Variants of an antibody Fv against a Malassezia yippee-like protein

The target, Protein yippee-like from Malassezia: MGWNQRVYLNSAQIYVCKNCKTHLATEANVISKDFSGKLGEAYLMWQVVNSEEDEFEEREMRTGKHVVCDIYCSRCRNYVGWKYCYAFLSSERYKEGKYLLEAARLTRSGYDRDDD

The starting Fv, with its heavy (HC) and light (LC) variable domains each numbered sequentially: VH: QVQLQQSDAELVKPGASVKISCKASGYTFTFPGMHWVKQKPEQGLEWIGYIDIDNGNTKYNEKFKGKATLTADKSSSTAYMQLNSLTSEDSAVYFCKMTSRPYWGQGTTLTVSS VL: DIVMTQSQKFMSTSLGNRVSVTCKASQNIYNFLAWFQQKPGQSPKTLIYSATSLASGVPDRFTGSGSGTDFTLTINNVQSEDLAEYFCQQLFQSNRTFGGGTKLEIK

Predicted complex (target, then binder):
């Protein structure tokens, strides 16, 4: 029998849920910041923690059809992005298993970085 | 604690139209998808269509184009399904179901009787 | 459209037994399949998502298996509250088709 325990990331640069500060990802998880989500700027990530996945949905995107599942912060249940589950175009298959986080739903915890 | 509350059962005559509502509460409306599903006893479940409550975009099962019209009112967090030109084949229980958080409404029974 | 087939419409078993409900897709749907339980007079309830993942609050005597075209829902140690209809749904394509359902009776 297991309880769902929150993961606490141990890194100098952590992205947290803007609403409840739950840890979601580290800067090292970022693959690219040149993505767009529903809310504007978004980040493609190797891994995201403390998220819950919704049902699969086929979604038409500029880069073709994908199957995705929206993801929500496990604590406050606010929408934070989606997971790429399947890409119909082979050129887009590199996204499969990766996550997109909405920059508008993130803030950095304990981070004092100058965006040079 | 998301809840989907559907409107009451309807008894209508053939040829009429009916509008079934599904009101969502207990969440923010950012990116809610609302699906509609038809259930007849012996015929199982059929997906009718989808509406994005924020922008009104819809997708329909081809079988239900012309039969069903999906709309939404973002300010009241309510999705609607209008069924037109009713026949006995439209007698069923209709469910709304939220995409982004898979919650089901309680169902609305429609009886089309001459 | 992707056709989802549940070849058994009715199954009968006894308390404590193990039963398996099958679902076959007309084409590869990878793992984009959910299982639902619907008790008489109630709305459907998600049991399994992503073919094998147990939904929150569902007893671990329910398990899902399979991928591609052949999927199975297994109920171990069947309980009286498992009296219900079970159906699968593919979520690979927008027209989210359902299986025809399998009604489980408990002797």
């Amino acid at each position: 029998m297991g309880w769902n325990q929150r993961v606490y990331l141990n890194s100098a640069q952590i992205y947290v849920c803007k609403n409840c500060k739950t840890h979601l990802a580290t800067e090292a998880n970022v693959i690219s910041k040149d993505f767009s989500g529903k809310l504007g700027e978004a980040y493609l990530m190797w891994q995201v923690v403390n998220s819950e996945e919704d049902e699969f949905e086929e979604r038409e995107m500029r880069t073709g059809k994908h199957v995705v599942c929206d993801i929500y912060c496990s604590r406050c249940r606010n929408y934070v992005g989606w997971k790429y589950c399947y890409a119909f175009l082979s050129s887009e298959r590199y996204k499969e298993g990766k996550y997109l986080l909405e920059a508008a739903r993130l803030t950095r915890s304990g981070y004092d970085r100058d965006d040079d | 604690q998301v809840q989907l509350q559907q409107s009451d059962a309807e008894l209508v005559k053939p040829g009429a139209s009916v509008k079934i509502s599904c009101k969502a509460s207990g969440y923010t409306f950012t990116f809610p998808g609302m699906h509609w599903v038809k259930q007849k006893p012996e015929q199982g479940l059929e997906w009718i269509g989808y509406i994005d409550i924020d922008n009104g975009n819809t997708k329909y099962n081809e079988k239900f184009k012309g039969k069903a019209t999906l709309t939404a009112d973002k300010s009241s967090s309510t999705a609607y399904m209008q069924l037109n030109s009713l026949t006995s084949e439209d007698s069923a229980v209709y469910f709304c179901k939220m995409t982004s958080r898979p919650y089901w409404g309680q169902g609305t029974t429609l009886t089309v009787s001459s | 459209d992707i056709v989802m087939t549940q070849s058994q419409k009715f199954m009968s078993t006894s308390l404590g037994n193990r039963v398996s409900v099958t679902c076959k897709a007309s084409q590869n749907i990878y793992n984009f399949l959910a299982w639902f339980q619907q008790k008489p007079g109630q709305s459907p309830k998600t049991l399994i998502y992503s073919a094998t993942s147990l939904a929150s609050g569902v007893p671990d005597r329910f398990t899902g298996s399979g991928s591609g075209t052949d999927f199975t829902l297994t109920i171990n140690n069947v309980q009286s509250e498992d009296l219900a209809e079970y159906f699968c749904q593919q979520l690979f394509q927008s027209n989210r088709t359902f299986g025809g359902g399998t009604k489980l009776e408990i002797k």

Every structure and every effect on binding described here was computed rather than measured.

(1) The swap LC p.Phe92Leu shortened a CDR-L3 side chain that lay against Val67, Tyr86 and Phe88 of the target. It was predicted to diminish binding severely, and the starting Fv remained the working design, the basis for further swaps. The variant could not be placed on the target with confidence, so its contacts were unknown. Leucine is hydrophobic but lacks a broad, flat ring, which this largely aromatic patch may have required.

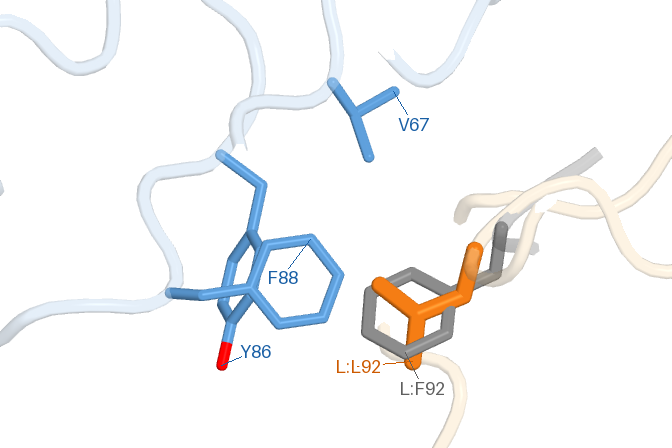
LC p.Phe92Leu beside target Val67, Tyr86 and Phe88, with the old side chain in gray, the new one in orange and target residues in blue. These views use one predicted model apiece and draw its polar contacts as dashes; a bond that most other predictions lack is treated as absent in the text.

(2) LC Tyr30, in CDR-L1, rested against target Tyr86 and formed a hydrogen bond with it. With LC p.Tyr30His, predicted binding was stronger, and the variant became the working design. Histidine kept the packing against Tyr86 but gave up the hydrogen bond, which was apparently dispensable. The smaller ring may have fitted more comfortably, although the contacts alone did not explain the gain.

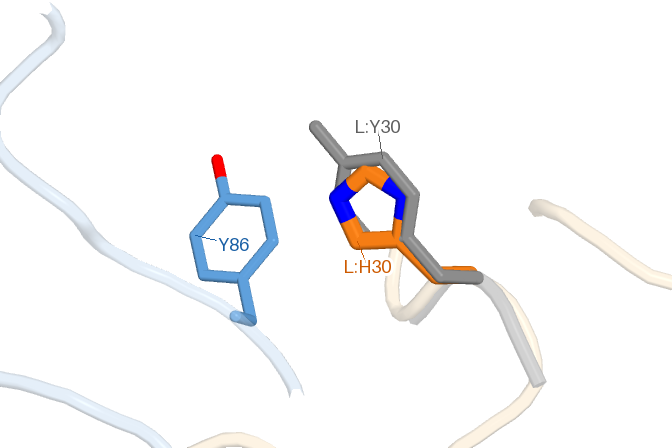
LC p.Tyr30His next to target Tyr86.

(3) HC p.Thr30Asp introduced a negative charge in CDR-H1, where threonine had been hydrogen-bonded to Arg105 in a target loop. The swap was computed to be favorable and was carried forward. Aspartate formed a salt bridge with Arg105, and the neighboring HC Phe31 regained a contact with target Tyr79 seen in the starting Fv. Replacing a neutral partner for arginine with an oppositely charged one was the likely source of the improvement.

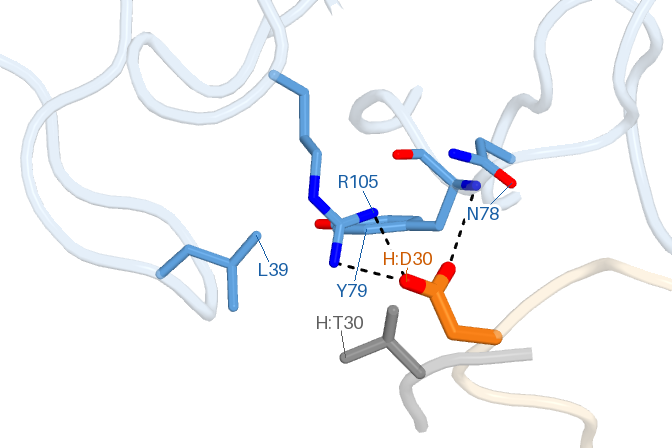
HC p.Thr30Asp with target Leu39, Asn78, Tyr79 and Arg105.

(4) In CDR-L3, LC Leu91 lay against Glu55 and Phe56 of a target loop. LC p.Leu91Ser, which made this side chain small and polar, ranked far worse than the working design and was dropped. Serine still reached Phe56 but no longer met Glu55, and the salt bridge from LC Arg96 to Glu55 also disappeared. The bulk of leucine may therefore have helped hold the target loop in position for a neighboring charge pair.

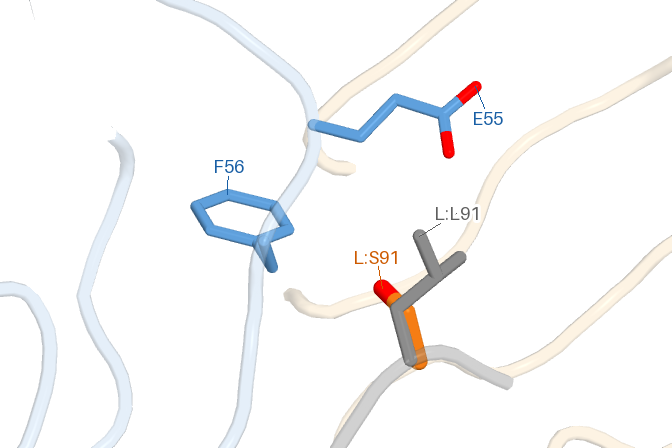
LC p.Leu91Ser near target Glu55 and Phe56.

(5) LC p.Gln93Asn removed one methylene group from a CDR-L3 residue that only grazed target Glu58. Predicted binding was essentially unchanged, and glutamine was retained. Asparagine made the same marginal contact, suggesting that neither amide contributed much from this position.

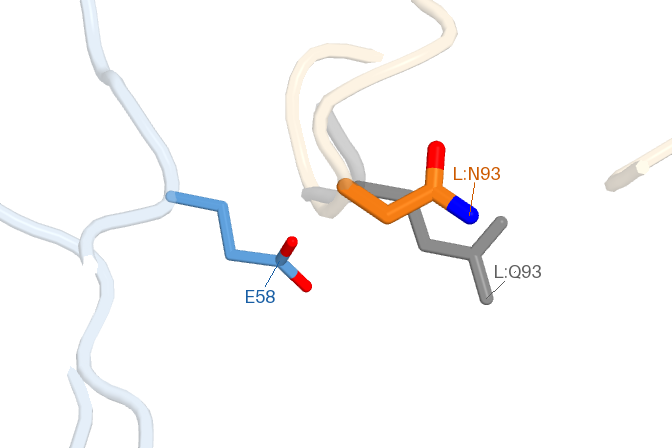
LC p.Gln93Asn alongside target Glu58.

(6) LC p.Leu91Arg placed a long, positive side chain where leucine met target Glu55 and Phe56. It was predicted to be highly damaging, and the working design kept its leucine. No reliable binding arrangement emerged. An acidic neighbor might seem to invite arginine, but the target's Glu55 was already paired with LC Arg96, and another positive group may have crowded the site. Together with the serine variant, this pointed to a need for a medium-sized hydrophobic residue.

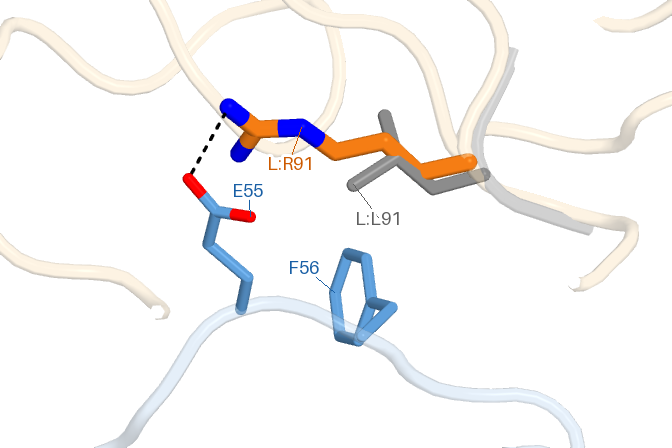
LC p.Leu91Arg with target Glu55 and Phe56.

(7) The ring of LC Phe32, in CDR-L1, sat among Phe56, Val67, Cys85 and Tyr86 of the target. Exchanging it through LC p.Phe32Arg gave much weaker predicted binding, so phenylalanine stayed. The modelled complex was too uncertain for new contacts to be assigned. A charged group is costly to bury without a partner, and this mostly nonpolar surface probably could not compensate for that cost.

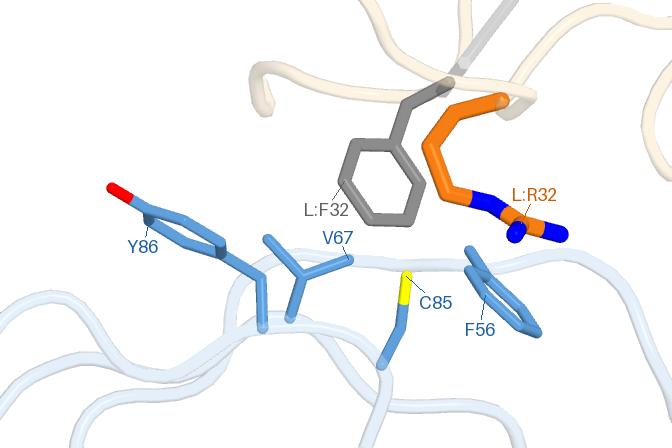
LC p.Phe32Arg among target Phe56, Val67, Cys85 and Tyr86.

(8) LC p.Phe92Ser put a small hydroxyl-bearing residue in place of the CDR-L3 ring that covered target Val67, Tyr86 and Phe88. The variant ranked far below the working design and was set aside. As with leucine at this position, it had no dependable placement on the target. Since neither a smaller hydrophobic residue nor a polar one could substitute, the size and shape of the aromatic ring were probably what mattered.

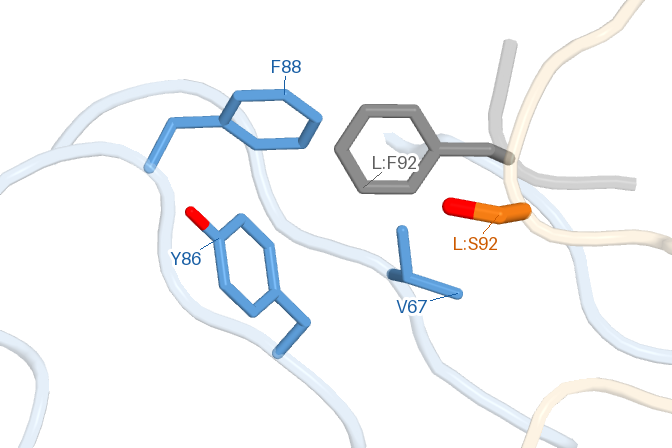
LC p.Phe92Ser facing target Val67, Tyr86 and Phe88.

(9) LC Arg96, in CDR-L3, formed a salt bridge with target Glu55 and a hydrogen bond to the backbone of target Phe56. The swap LC p.Arg96Leu was computed to be strongly unfavorable and was not kept. How the variant would sit on the target could not be established. Leucine can supply neither a charge nor a side-chain hydrogen bond, so the swap probably removed a polar anchor for this loop.

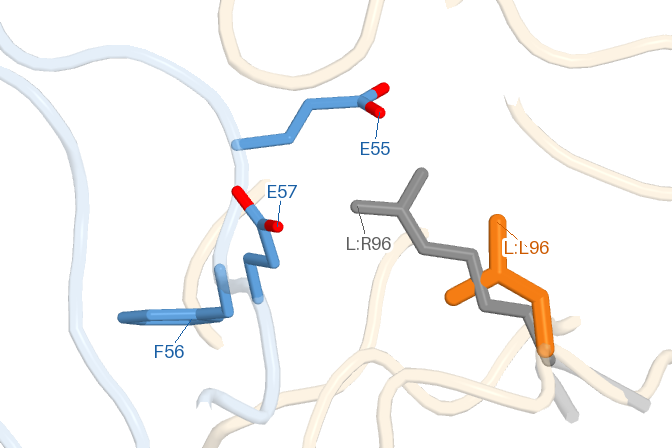
LC p.Arg96Leu, with the variant laid onto the earlier design's pose, near target Glu55, Phe56 and Glu57.

(10) HC p.Phe29Lys replaced a CDR-H1 ring that leaned on target Tyr72 and Arg77 with a flexible, positive side chain. Predicted binding was weaker, and the working design was left as it was. Lysine lay against target Asn78 instead of either former partner. Loss of the aromatic packing was a plausible cause, and a positive charge may also have been unwelcome near Arg77.

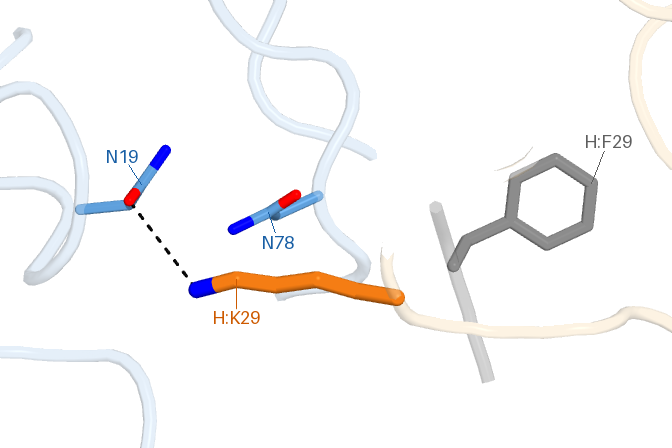
HC p.Phe29Lys, with the old binder laid onto the new pose, near target Asn19 and Asn78.

(11) HC Gly33, in CDR-H1, had no consistent contact with the target, and HC p.Gly33Asn gave this position a polar side chain. The swap was predicted to boost binding, and it joined LC His30 and HC Asp30 in the working design. Asparagine itself only brushed target Glu57, but contacts appeared elsewhere. HC Tyr50 settled against Glu57, while HC Thr99 formed a hydrogen bond with target Asp54 and pressed against target Glu55. The benefit thus seemed indirect, perhaps arising because the added side chain steadied the surrounding HC loops against this acidic stretch.

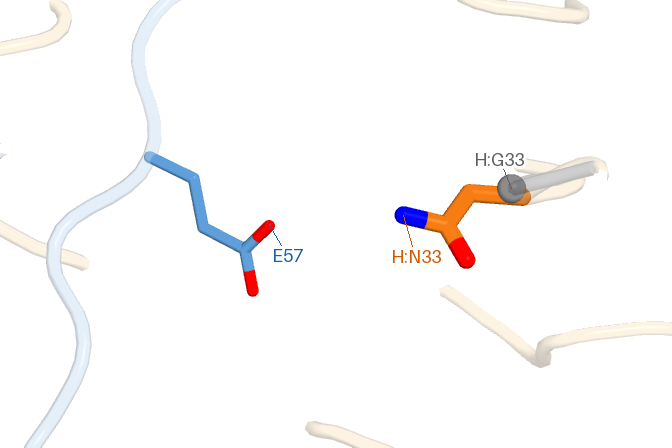
HC p.Gly33Asn close to target Glu57.

(12) HC p.Asp52Asn neutralized a CDR-H2 residue that made no lasting contact with the target. It was predicted to be tolerated, with no clear gain, and was not adopted. Asparagine likewise stayed clear of the target, although HC Lys59 acquired a salt bridge with target Glu57. Removing a nearby negative charge may have freed the lysine, but the new pairing did not translate into a better ranking.

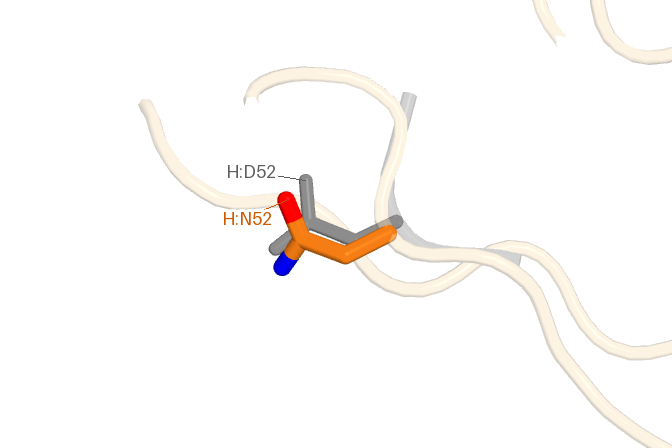
HC p.Asp52Asn, with no target residue close enough to be drawn.

(13) In CDR-H3, HC Ser100 used its backbone to form a hydrogen bond with target Asp54. The variant carrying HC p.Ser100Lys ranked about level with the working design, which kept serine. Lysine preserved that bond and added a backbone hydrogen bond to target Tyr72, packing against the same tyrosine, and a salt bridge with target Asp70. Meanwhile, HC Thr99 lost its contact with target Glu55. That loss and the cost of ordering a long side chain may have offset the additions, so a richer set of contacts brought no net advantage.

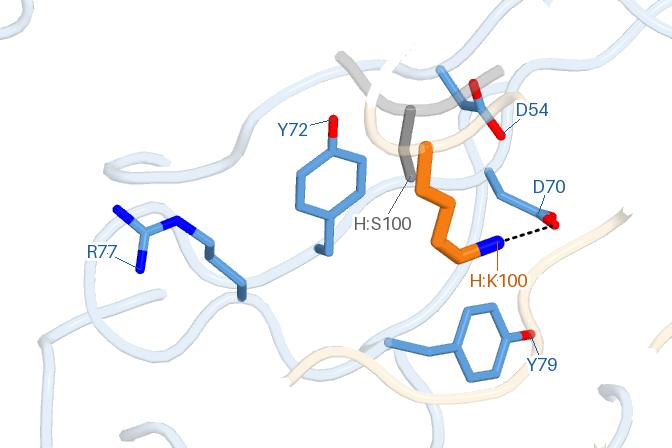
HC p.Ser100Lys with target Asp54, Asp70, Tyr72, Arg77 and Tyr79.

(14) LC p.Ser94Arg changed a CDR-L3 residue that touched target Glu58 and was hydrogen-bonded to it. The computed effect was neutral, and serine was retained. Arginine lay along Glu58 without keeping the hydrogen bond or forming a salt bridge, and HC Lys59 lost its hydrogen bond to the backbone of Glu58. Bringing opposite charges together did not ensure that they paired, and the lost bonds appeared to matter little overall.

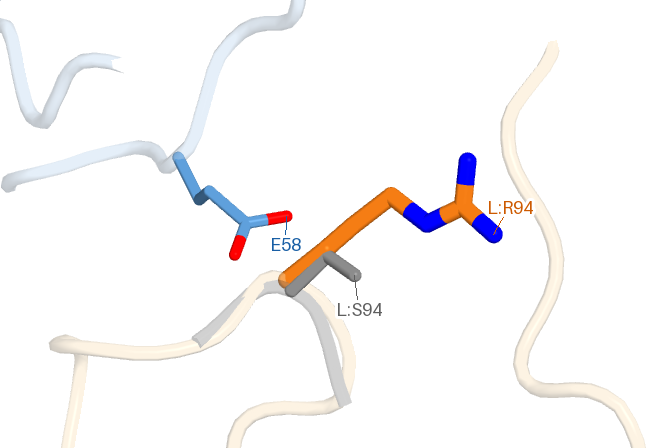
LC p.Ser94Arg beside target Glu58.

(15) HC Thr28, in CDR-H1, made only glancing contact with Cys76, Arg77 and Asn78 of a target loop. HC p.Thr28Ile made little difference to predicted binding and was not carried forward. Isoleucine found no stable partner, and HC Thr99 no longer rested against target Glu55. The position probably lay too far toward the rim of the interface for extra hydrophobic surface to help.

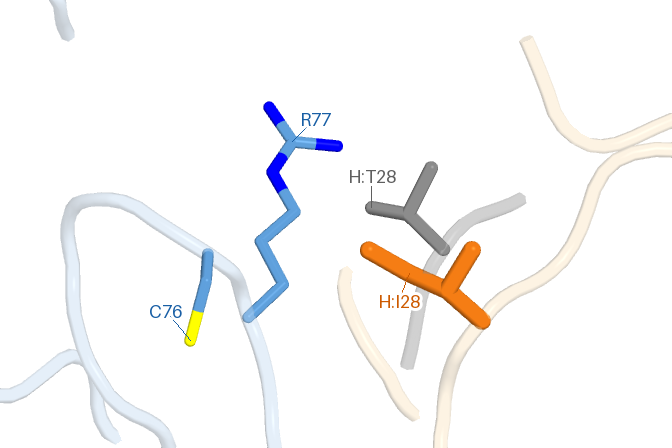
HC p.Thr28Ile near target Cys76 and Arg77.

(16) LC p.Phe32Thr substituted a short, branched side chain for the CDR-L1 ring that contacted target Phe56, Val67, Cys85 and Tyr86. The swap was predicted to diminish binding, though less severely than arginine had at this position, and it was rejected. Threonine reached only Phe56, and HC Tyr50 lost its packing against target Glu57. Both replacements suggested that the site needed a large nonpolar side chain, with threonine leaving it underfilled and arginine adding an unsuitable charge.

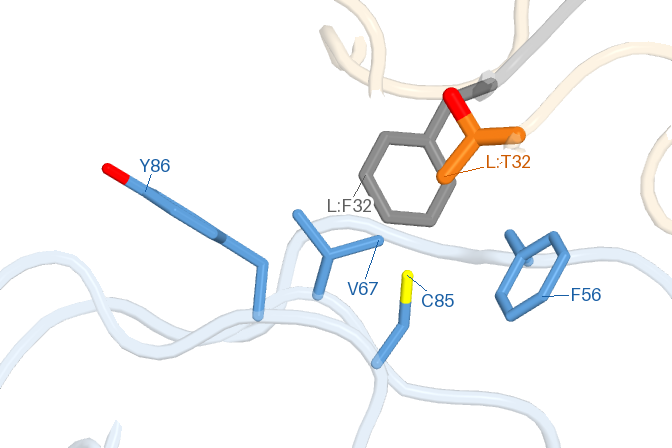
LC p.Phe32Thr with target Phe56, Val67, Cys85 and Tyr86.

The best design overall was variant 11, which carried HC p.Thr30Asp + p.Gly33Asn and LC p.Tyr30His. It ranked far better than the starting Fv, although its interface was predicted with only moderate confidence.

Its sequences were: VH: QVQLQQSDAELVKPGASVKISCKASGYTFDFPNMHWVKQKPEQGLEWIGYIDIDNGNTKYNEKFKGKATLTADKSSSTAYMQLNSLTSEDSAVYFCKMTSRPYWGQGTTLTVSS VL: DIVMTQSQKFMSTSLGNRVSVTCKASQNIHNFLAWFQQKPGQSPKTLIYSATSLASGVPDRFTGSGSGTDFTLTINNVQSEDLAEYFCQQLFQSNRTFGGGTKLEIK

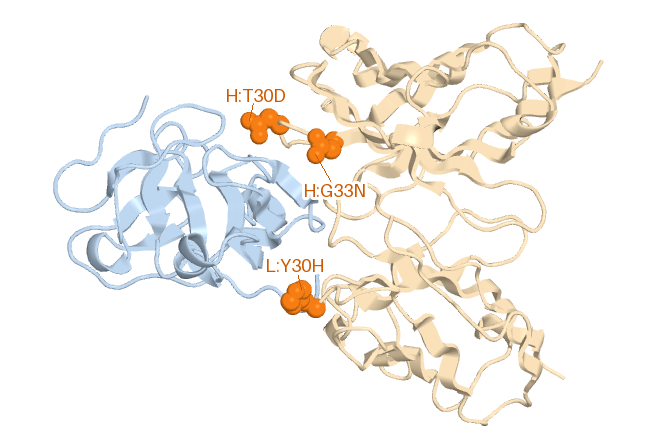
The whole final complex, with the target in pale blue, the binder in pale orange and the side chains that differ from the start as orange spheres.

The predictions favored a binder that covered the target's nonpolar patch of Phe56, Val67, Cys85, Tyr86 and Phe88 with aromatic rings at LC Phe32 and LC Phe92, supported by a medium-sized hydrophobic side chain at LC Leu91. At the edge of this patch, histidine at LC position 30 was preferred to tyrosine. A further ring, HC Phe29, was favored against target Tyr72, while HC Phe31 contacted target Leu39 and Tyr79 but was never varied.

Among polar contacts, the predictions favored a positive hydrogen-bond donor at LC Arg96 for target Glu55 and the Phe56 backbone, and a negative side chain at HC Asp30 for target Arg105. HC Lys97, also untested, paired with Glu55 as well. Asparagine was preferred to glycine at HC position 33, apparently because it helped HC Tyr50 and HC Thr99 engage target Asp54, Glu55 and Glu57.

The changes to avoid, according to these predictions, were shrinking LC Phe32, Leu91 or Phe92, placing a positive charge at LC position 32 or 91 or HC position 29, and removing LC Arg96. The swaps tried at HC positions 28, 52 and 100 and LC positions 93 and 94 offered no predicted advantage, even when they added a salt bridge.